This site on a bacterial histidine phosphatase family protein poses a problem of mixed chemistry. Its loops and helices are crowded with lysine, arginine and acidic side chains, with a few oily residues among them. A binder has to cover the oily spots without leaving buried charges unpaired.

Our binder is a nanobody, numbered sequentially rather than by an antibody scheme, with binding loops CDR1, CDR2 and CDR3. Every structure and outcome here is computed, not measured. Each mutant is compared with the template, the best design so far, and changes are always to the binder.

Target sequence: MKTLILVRHAKSSWKDETLSDFDRPLSKRGKKDAPFMGKLLKKNGIKPDLVVASSAIRALETAEVICKEMDFPKEKLIYDKKLYAAGDDDIIRVINSVNDSVENLMIIAHNPGLTDLANMLSDKFIDNIPTAGVVELKFDESWADVRSQCCTFVSFEYPKKYQDK

Starting nanobody: QVQLQESGGGLVQAGGSLRLSCAASGSTDDISRTGWYRQAPGKQRELLASIFSFGFIKYADSVKDRFTISRDNAKNTVYLQINSLKPEDTAVYYCNSLVLINDDDAALYWGQGTQVTVSS

## Leu100→Ser

Problem: Leu100 in CDR3 rests against the target's Ser27, Lys28 and Lys31. Would swapping the template for the Leu100→Ser mutant improve our hit?

Solution: No, the prediction is a lateral move, so the template stays. Serine reaches only Lys28, but the binder's Asp103 gains contact with target Lys32, and its Asp104 pairs with target Arg29. Those gains may offset the loss.

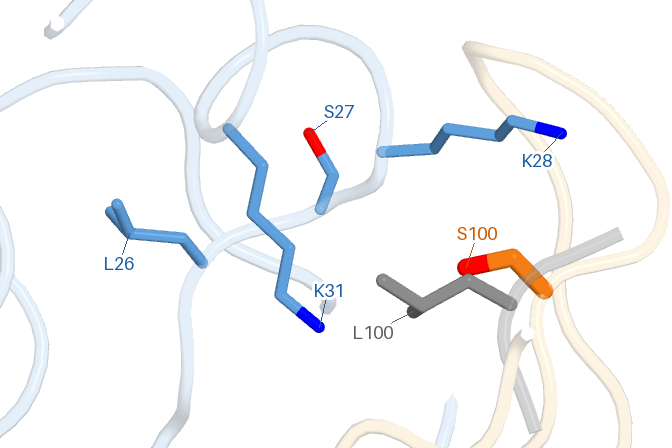
Leu100→Ser beside target Ser27, Lys28 and Lys31, with the old side chain gray, the new one orange and target residues blue. Each close-up shows one of several predicted models, with close polar atoms joined by dashes; the text follows the consensus of the predictions, so the two can differ.

## Phe52→Val

Problem: Phe52 in CDR2 lies against the target's Pro25 and Ile57. Does Phe52→Val help or hurt?

Solution: It hurts predicted binding badly, leaving no reliable model of the complex. Valine is oily too, but probably cannot span this patch as the ring does.

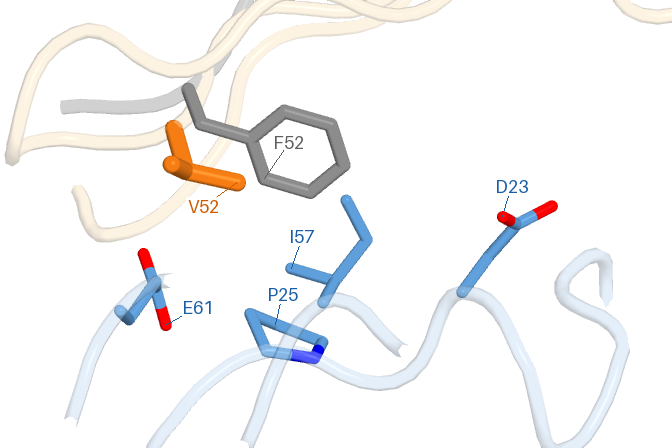
Phe52→Val near target Pro25 and Ile57.

## Arg33→Gly

Problem: Arg33 in CDR1 forms a salt bridge with target Asp16 and touches Leu19. True or false: Arg33→Gly would favor binding.

Solution: False; it is predicted to disfavor binding strongly, and no convincing pose emerges. Glycine offers neither the charge nor the long carbon chain, and may also loosen the loop.

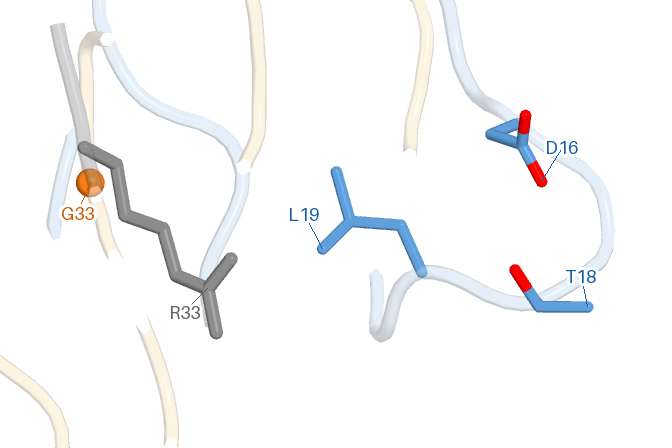
Arg33→Gly near target Asp16, Thr18 and Leu19.

## Phe54→Leu

Problem: Phe54 in CDR2 covers Ile57, Leu60, Glu61 and Glu64 on a target helix. Does Phe54→Leu improve, impair or maintain binding?

Solution: It likely impairs binding severely, and the binder's placement becomes uncertain. Leucine keeps the hydrophobicity, which suggests that the broad, flat ring is what matters.

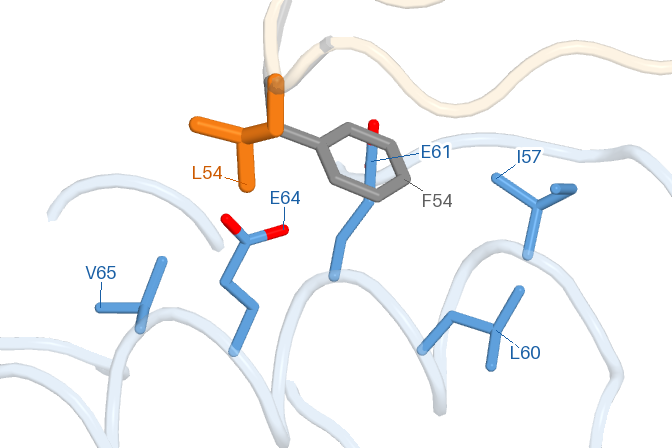
Phe54→Leu beside target Ile57, Leu60, Glu61 and Glu64.

## Asn102→Pro

Problem: Asn102 in CDR3 only grazes target Lys28. With Asn102→Pro, would the complex be more or less stable?

Solution: Much less stable, by prediction, with no trustworthy pose. So faint a contact cannot explain that. Proline restricts the backbone and might distort the neighboring acidic stretch of CDR3.

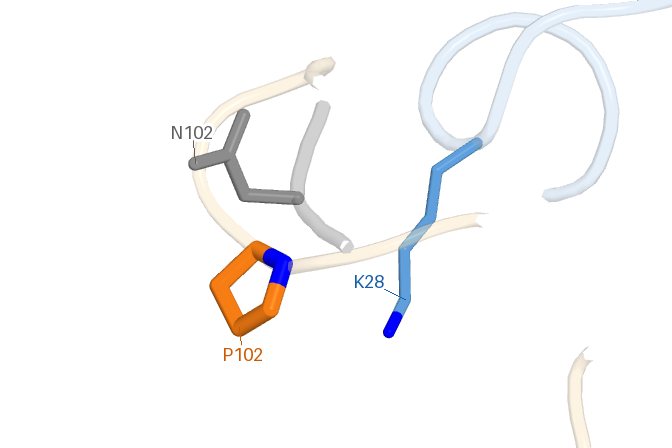
Asn102→Pro near target Lys28.

## Ser32→Pro, Phe54→Leu, Phe56→Arg

Problem: Ser32 in CDR1 brushes target Pro25 and Lys31. Phe54 lies along the helix, and Phe56 in CDR2 shares its target partners Ile57 and Leu60. Does changing all three improve on the template?

Solution: No, predicted binding declines steeply, without a dependable pose. Phe54→Leu was already very costly alone, so we cannot judge the other two changes.

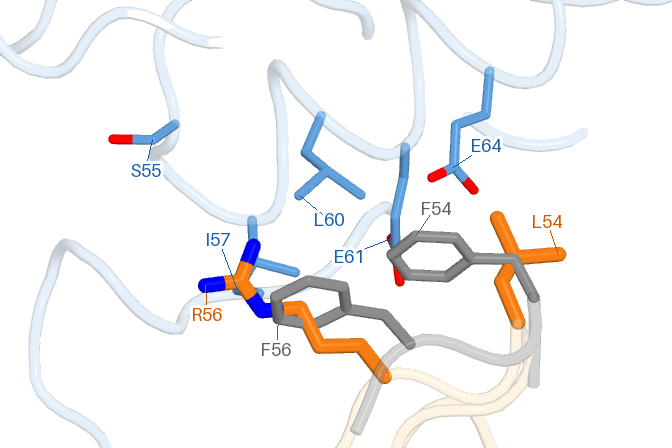
Phe54→Leu and Phe56→Arg near target Ile57, Leu60, Glu61 and Glu64.

## Ser53→His, Phe54→Asn, Lys58→Arg

Problem: In CDR2, Ser53 hydrogen-bonds to target Lys31, Phe54 covers the helix, and Lys58 pairs with target Asp23. Would this triple mutant give us a better hit?

Solution: No, it is a major predicted setback, and the complex cannot be modelled confidently. Losing the ring at 54 is a plausible cause, though histidine could also crowd position 53.

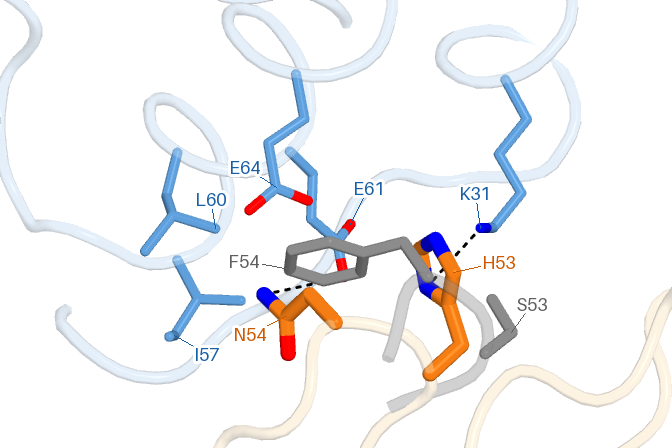
Phe54→Asn and Ser53→His near target Lys31, Ile57, Leu60 and Glu61.

## Phe56→Ile, Lys58→Arg, Leu100→Ser

Problem: Phe56 touches target Ile57 and Leu60, Lys58 pairs with target Asp23, and Leu100 meets target Ser27, Lys28 and Lys31. Does this combination help or hurt?

Solution: It helps predicted binding and becomes the template, with all three changes carried forward. Ile56 contacts target Leu60, Glu61 and Glu64. Arg58 keeps the salt bridge, lies against target Phe22 and Ile57, and hydrogen-bonds to the backbone of target Ser55. Ser100 touches only target Lys28.

Nearby, the binder's Phe54 leaves target Ile57 and Leu60 for Lys31, and Ser32 takes over from Ser53 in bonding to that lysine. Leu100→Ser was neutral alone, so the gain probably comes from CDR2, where arginine's flat tip can both pack and donate hydrogen bonds. The two changes there cannot be separated.

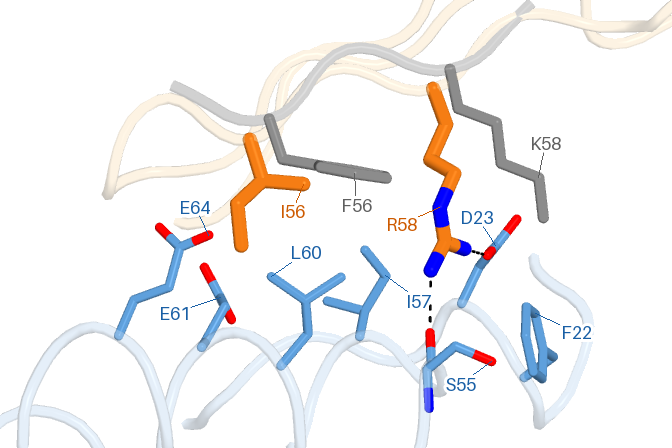
Lys58→Arg and Phe56→Ile among target Phe22, Asp23, Ser55, Ile57 and Leu60.

## Asp30→Asn, Phe52→Leu, Phe54→Tyr

Problem: Asp30 in CDR1 touches target Lys28 and pairs with Lys31. Phe52 covers target Pro25 and Ile57, while Phe54 now meets target Lys31, Glu61 and Val65. True or false: these three changes would favor binding.

Solution: False; modelled binding is far worse, with no credible pose. Removing the charge at 30 or the ring at 52 could be responsible, but no change is isolated here.

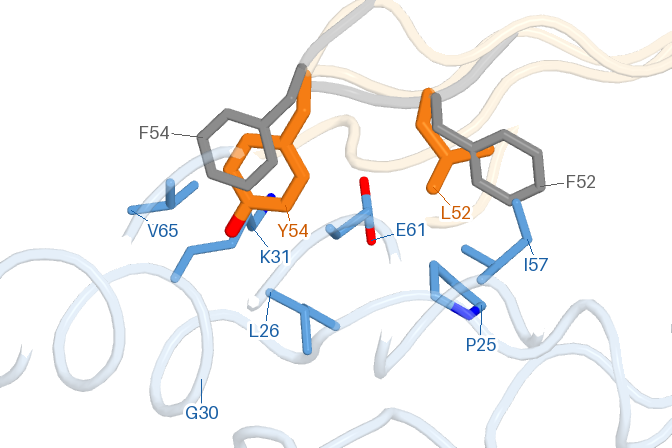
Phe54→Tyr and Phe52→Leu, laid onto the template's pose, near target Pro25, Lys31, Ile57 and Glu61.

## Phe52→Lys, Asp105→Glu, Ala106→Ser

Problem: Phe52 sits on its oily patch. In CDR3, Asp105 forms a salt bridge with target Lys15, and Ala106 nestles against the same lysine. Do these changes improve, impair or maintain binding?

Solution: They likely impair it greatly, and the pose is left in doubt. Putting a charge against target Pro25 and Ile57 is the obvious suspect, though the CDR3 changes may contribute.

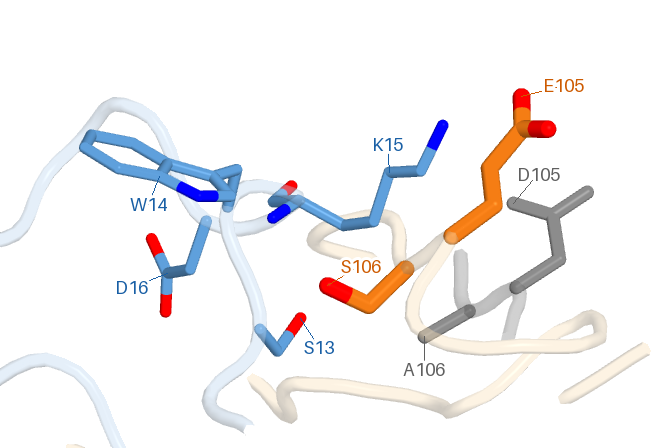
Asp105→Glu and Ala106→Ser, laid onto the template's pose, near target Lys15.

## Ser100→Tyr

Problem: Ser100 contacts only target Lys28. Would Ser100→Tyr make the complex more or less stable?

Solution: More stable, the model predicts, and this becomes the template. Tyrosine lies against target Ser27, Lys28 and Lys31 and hydrogen-bonds to the backbone of Leu26. The binder's Ser53 also bonds to target Lys31 and Glu61, while Ser32 and Phe54 let go of that lysine. Leucine covered the same three residues with no advantage over serine, so the added hydrogen bond or the ring's shape may make the difference.

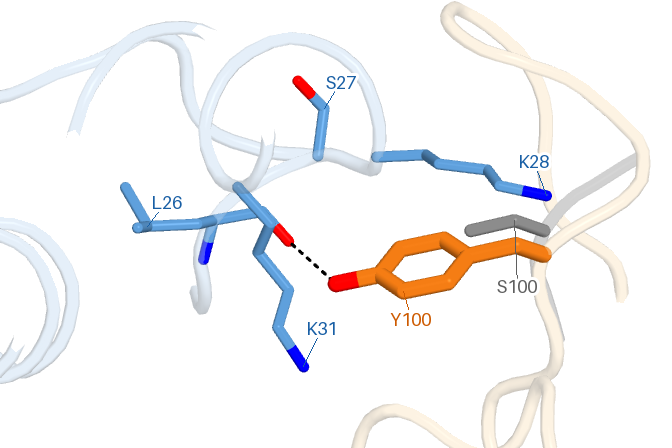
Ser100→Tyr beside target Leu26, Ser27, Lys28 and Lys31.

## Ser53→Tyr

Problem: Ser53 now hydrogen-bonds to target Lys31 and Glu61, reaching the latter through its backbone too. Does the Ser53→Tyr version bind better than the template?

Solution: No, predicted binding declines. Tyrosine leans on Lys31 but loses the hydrogen bonds, and the binder's Asp104 loses its salt bridge to target Arg29. Extra packing by the binder's Phe54 and Ile56 apparently cannot compensate. This spot seems to suit a small polar residue.

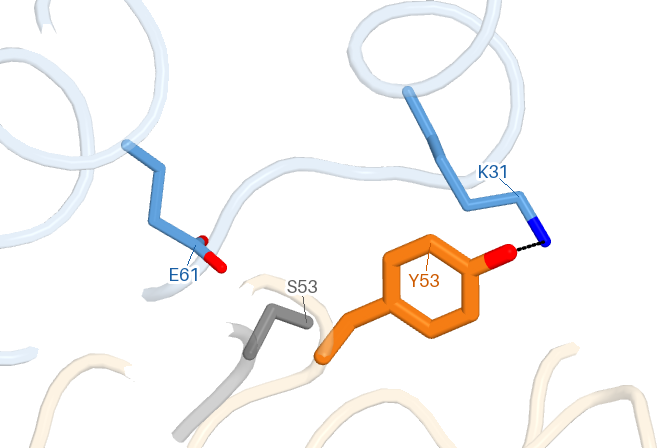
Ser53→Tyr near target Lys31 and Glu61.

## Phe54→Tyr

Problem: Phe54 currently touches target Glu64 and Val65. Would Phe54→Tyr alone improve our hit?

Solution: Yes, it is a predicted improvement and our new template. Tyrosine keeps both contacts and adds target Glu61, while the binder's Ile56 gains contact with target Glu64. A ring with a polar edge plausibly suits these acidic surroundings, though no new hydrogen bond appears. The earlier triple mutant containing this change probably suffered from its companions, although the template also differed.

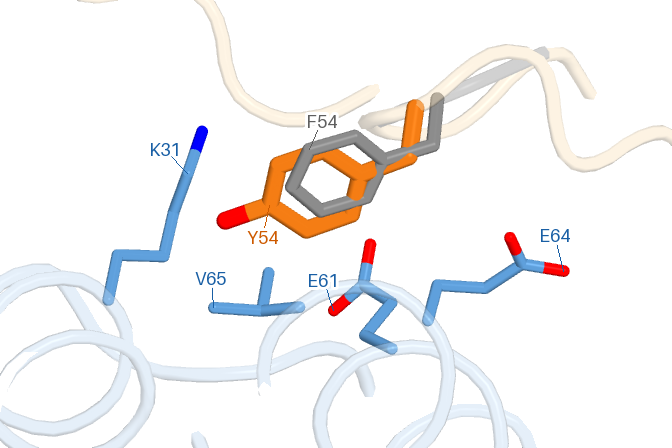
Phe54→Tyr beside target Glu61, Glu64 and Val65.

## Ile56→His, Asn102→Trp, Ala106→Ile

Problem: Ile56 rests on target Leu60, Glu61 and Glu64, Asn102 skims target Lys28, and Ala106 meets target Lys15. Does changing all three help or hurt?

Solution: It hurts greatly in the prediction, which yields no secure pose. Histidine may suit the helix poorly, or the bulkier CDR3 residues may not fit. We cannot tell which.

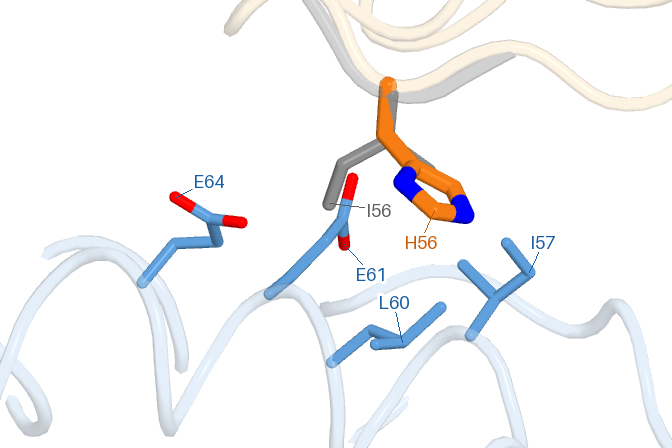
Ile56→His, laid onto the template's pose, near target Leu60, Glu61 and Glu64.

## Ala106→Gly

Problem: Ala106 presses its methyl group against target Lys15. True or false: Ala106→Gly would favor binding.

Solution: False; it is predicted to disfavor binding strongly. Glycine hardly reaches Lys15, and the binder's Leu98 loses contact with target Asp16. Those losses look small for such a drop, so a floppier CDR3 may contribute.

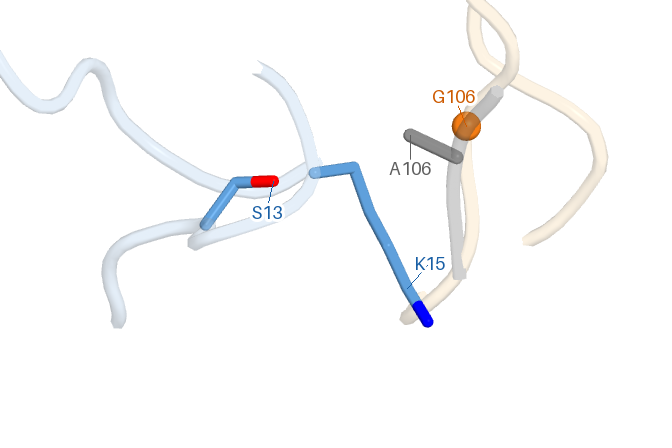
Ala106→Gly near target Ser13 and Lys15.

## What this target wants

The best design carries Phe54→Tyr, Phe56→Ile, Lys58→Arg and Leu100→Tyr. Its predicted binding is far better than the starting nanobody's, and its interface is modelled with confidence.

Final nanobody: QVQLQESGGGLVQAGGSLRLSCAASGSTDDISRTGWYRQAPGKQRELLASIFSYGIIRYADSVKDRFTISRDNAKNTVYLQINSLKPEDTAVYYCNSLVYINDDDAALYWGQGTQVTVSS

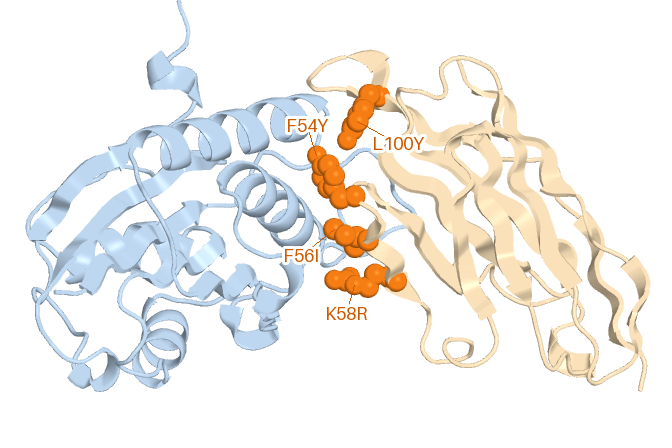
The final complex, with the target pale blue, the binder pale orange and side chains that differ from the start as orange spheres.

The predictions favor aromatic rings at three binder positions: Phe52 over target Pro25 and Ile57, Tyr54 along the acidic helix, and Tyr100 across target Lys28 and Lys31. Position 53 does better with a small hydrogen-bonding serine than with tyrosine. Ile56 and Arg58 are favored together, covering the helix and the region around target Asp23.

Complementary charges surround these contacts. The binder's Arg33 pairs with target Asp16, and its aspartates at 30, 103, 104 and 105 meet target Lys28, Lys32, Arg29 and Lys15, respectively. Of these, only Arg33 was changed alone. Framework Tyr37 and Trp110, both untested, cover target Thr18.

The predictions argue against removing the rings at 52 or 54, placing glycine at 33 or 106, or putting proline at 102, where even a residue with little target contact may help hold CDR3 in shape.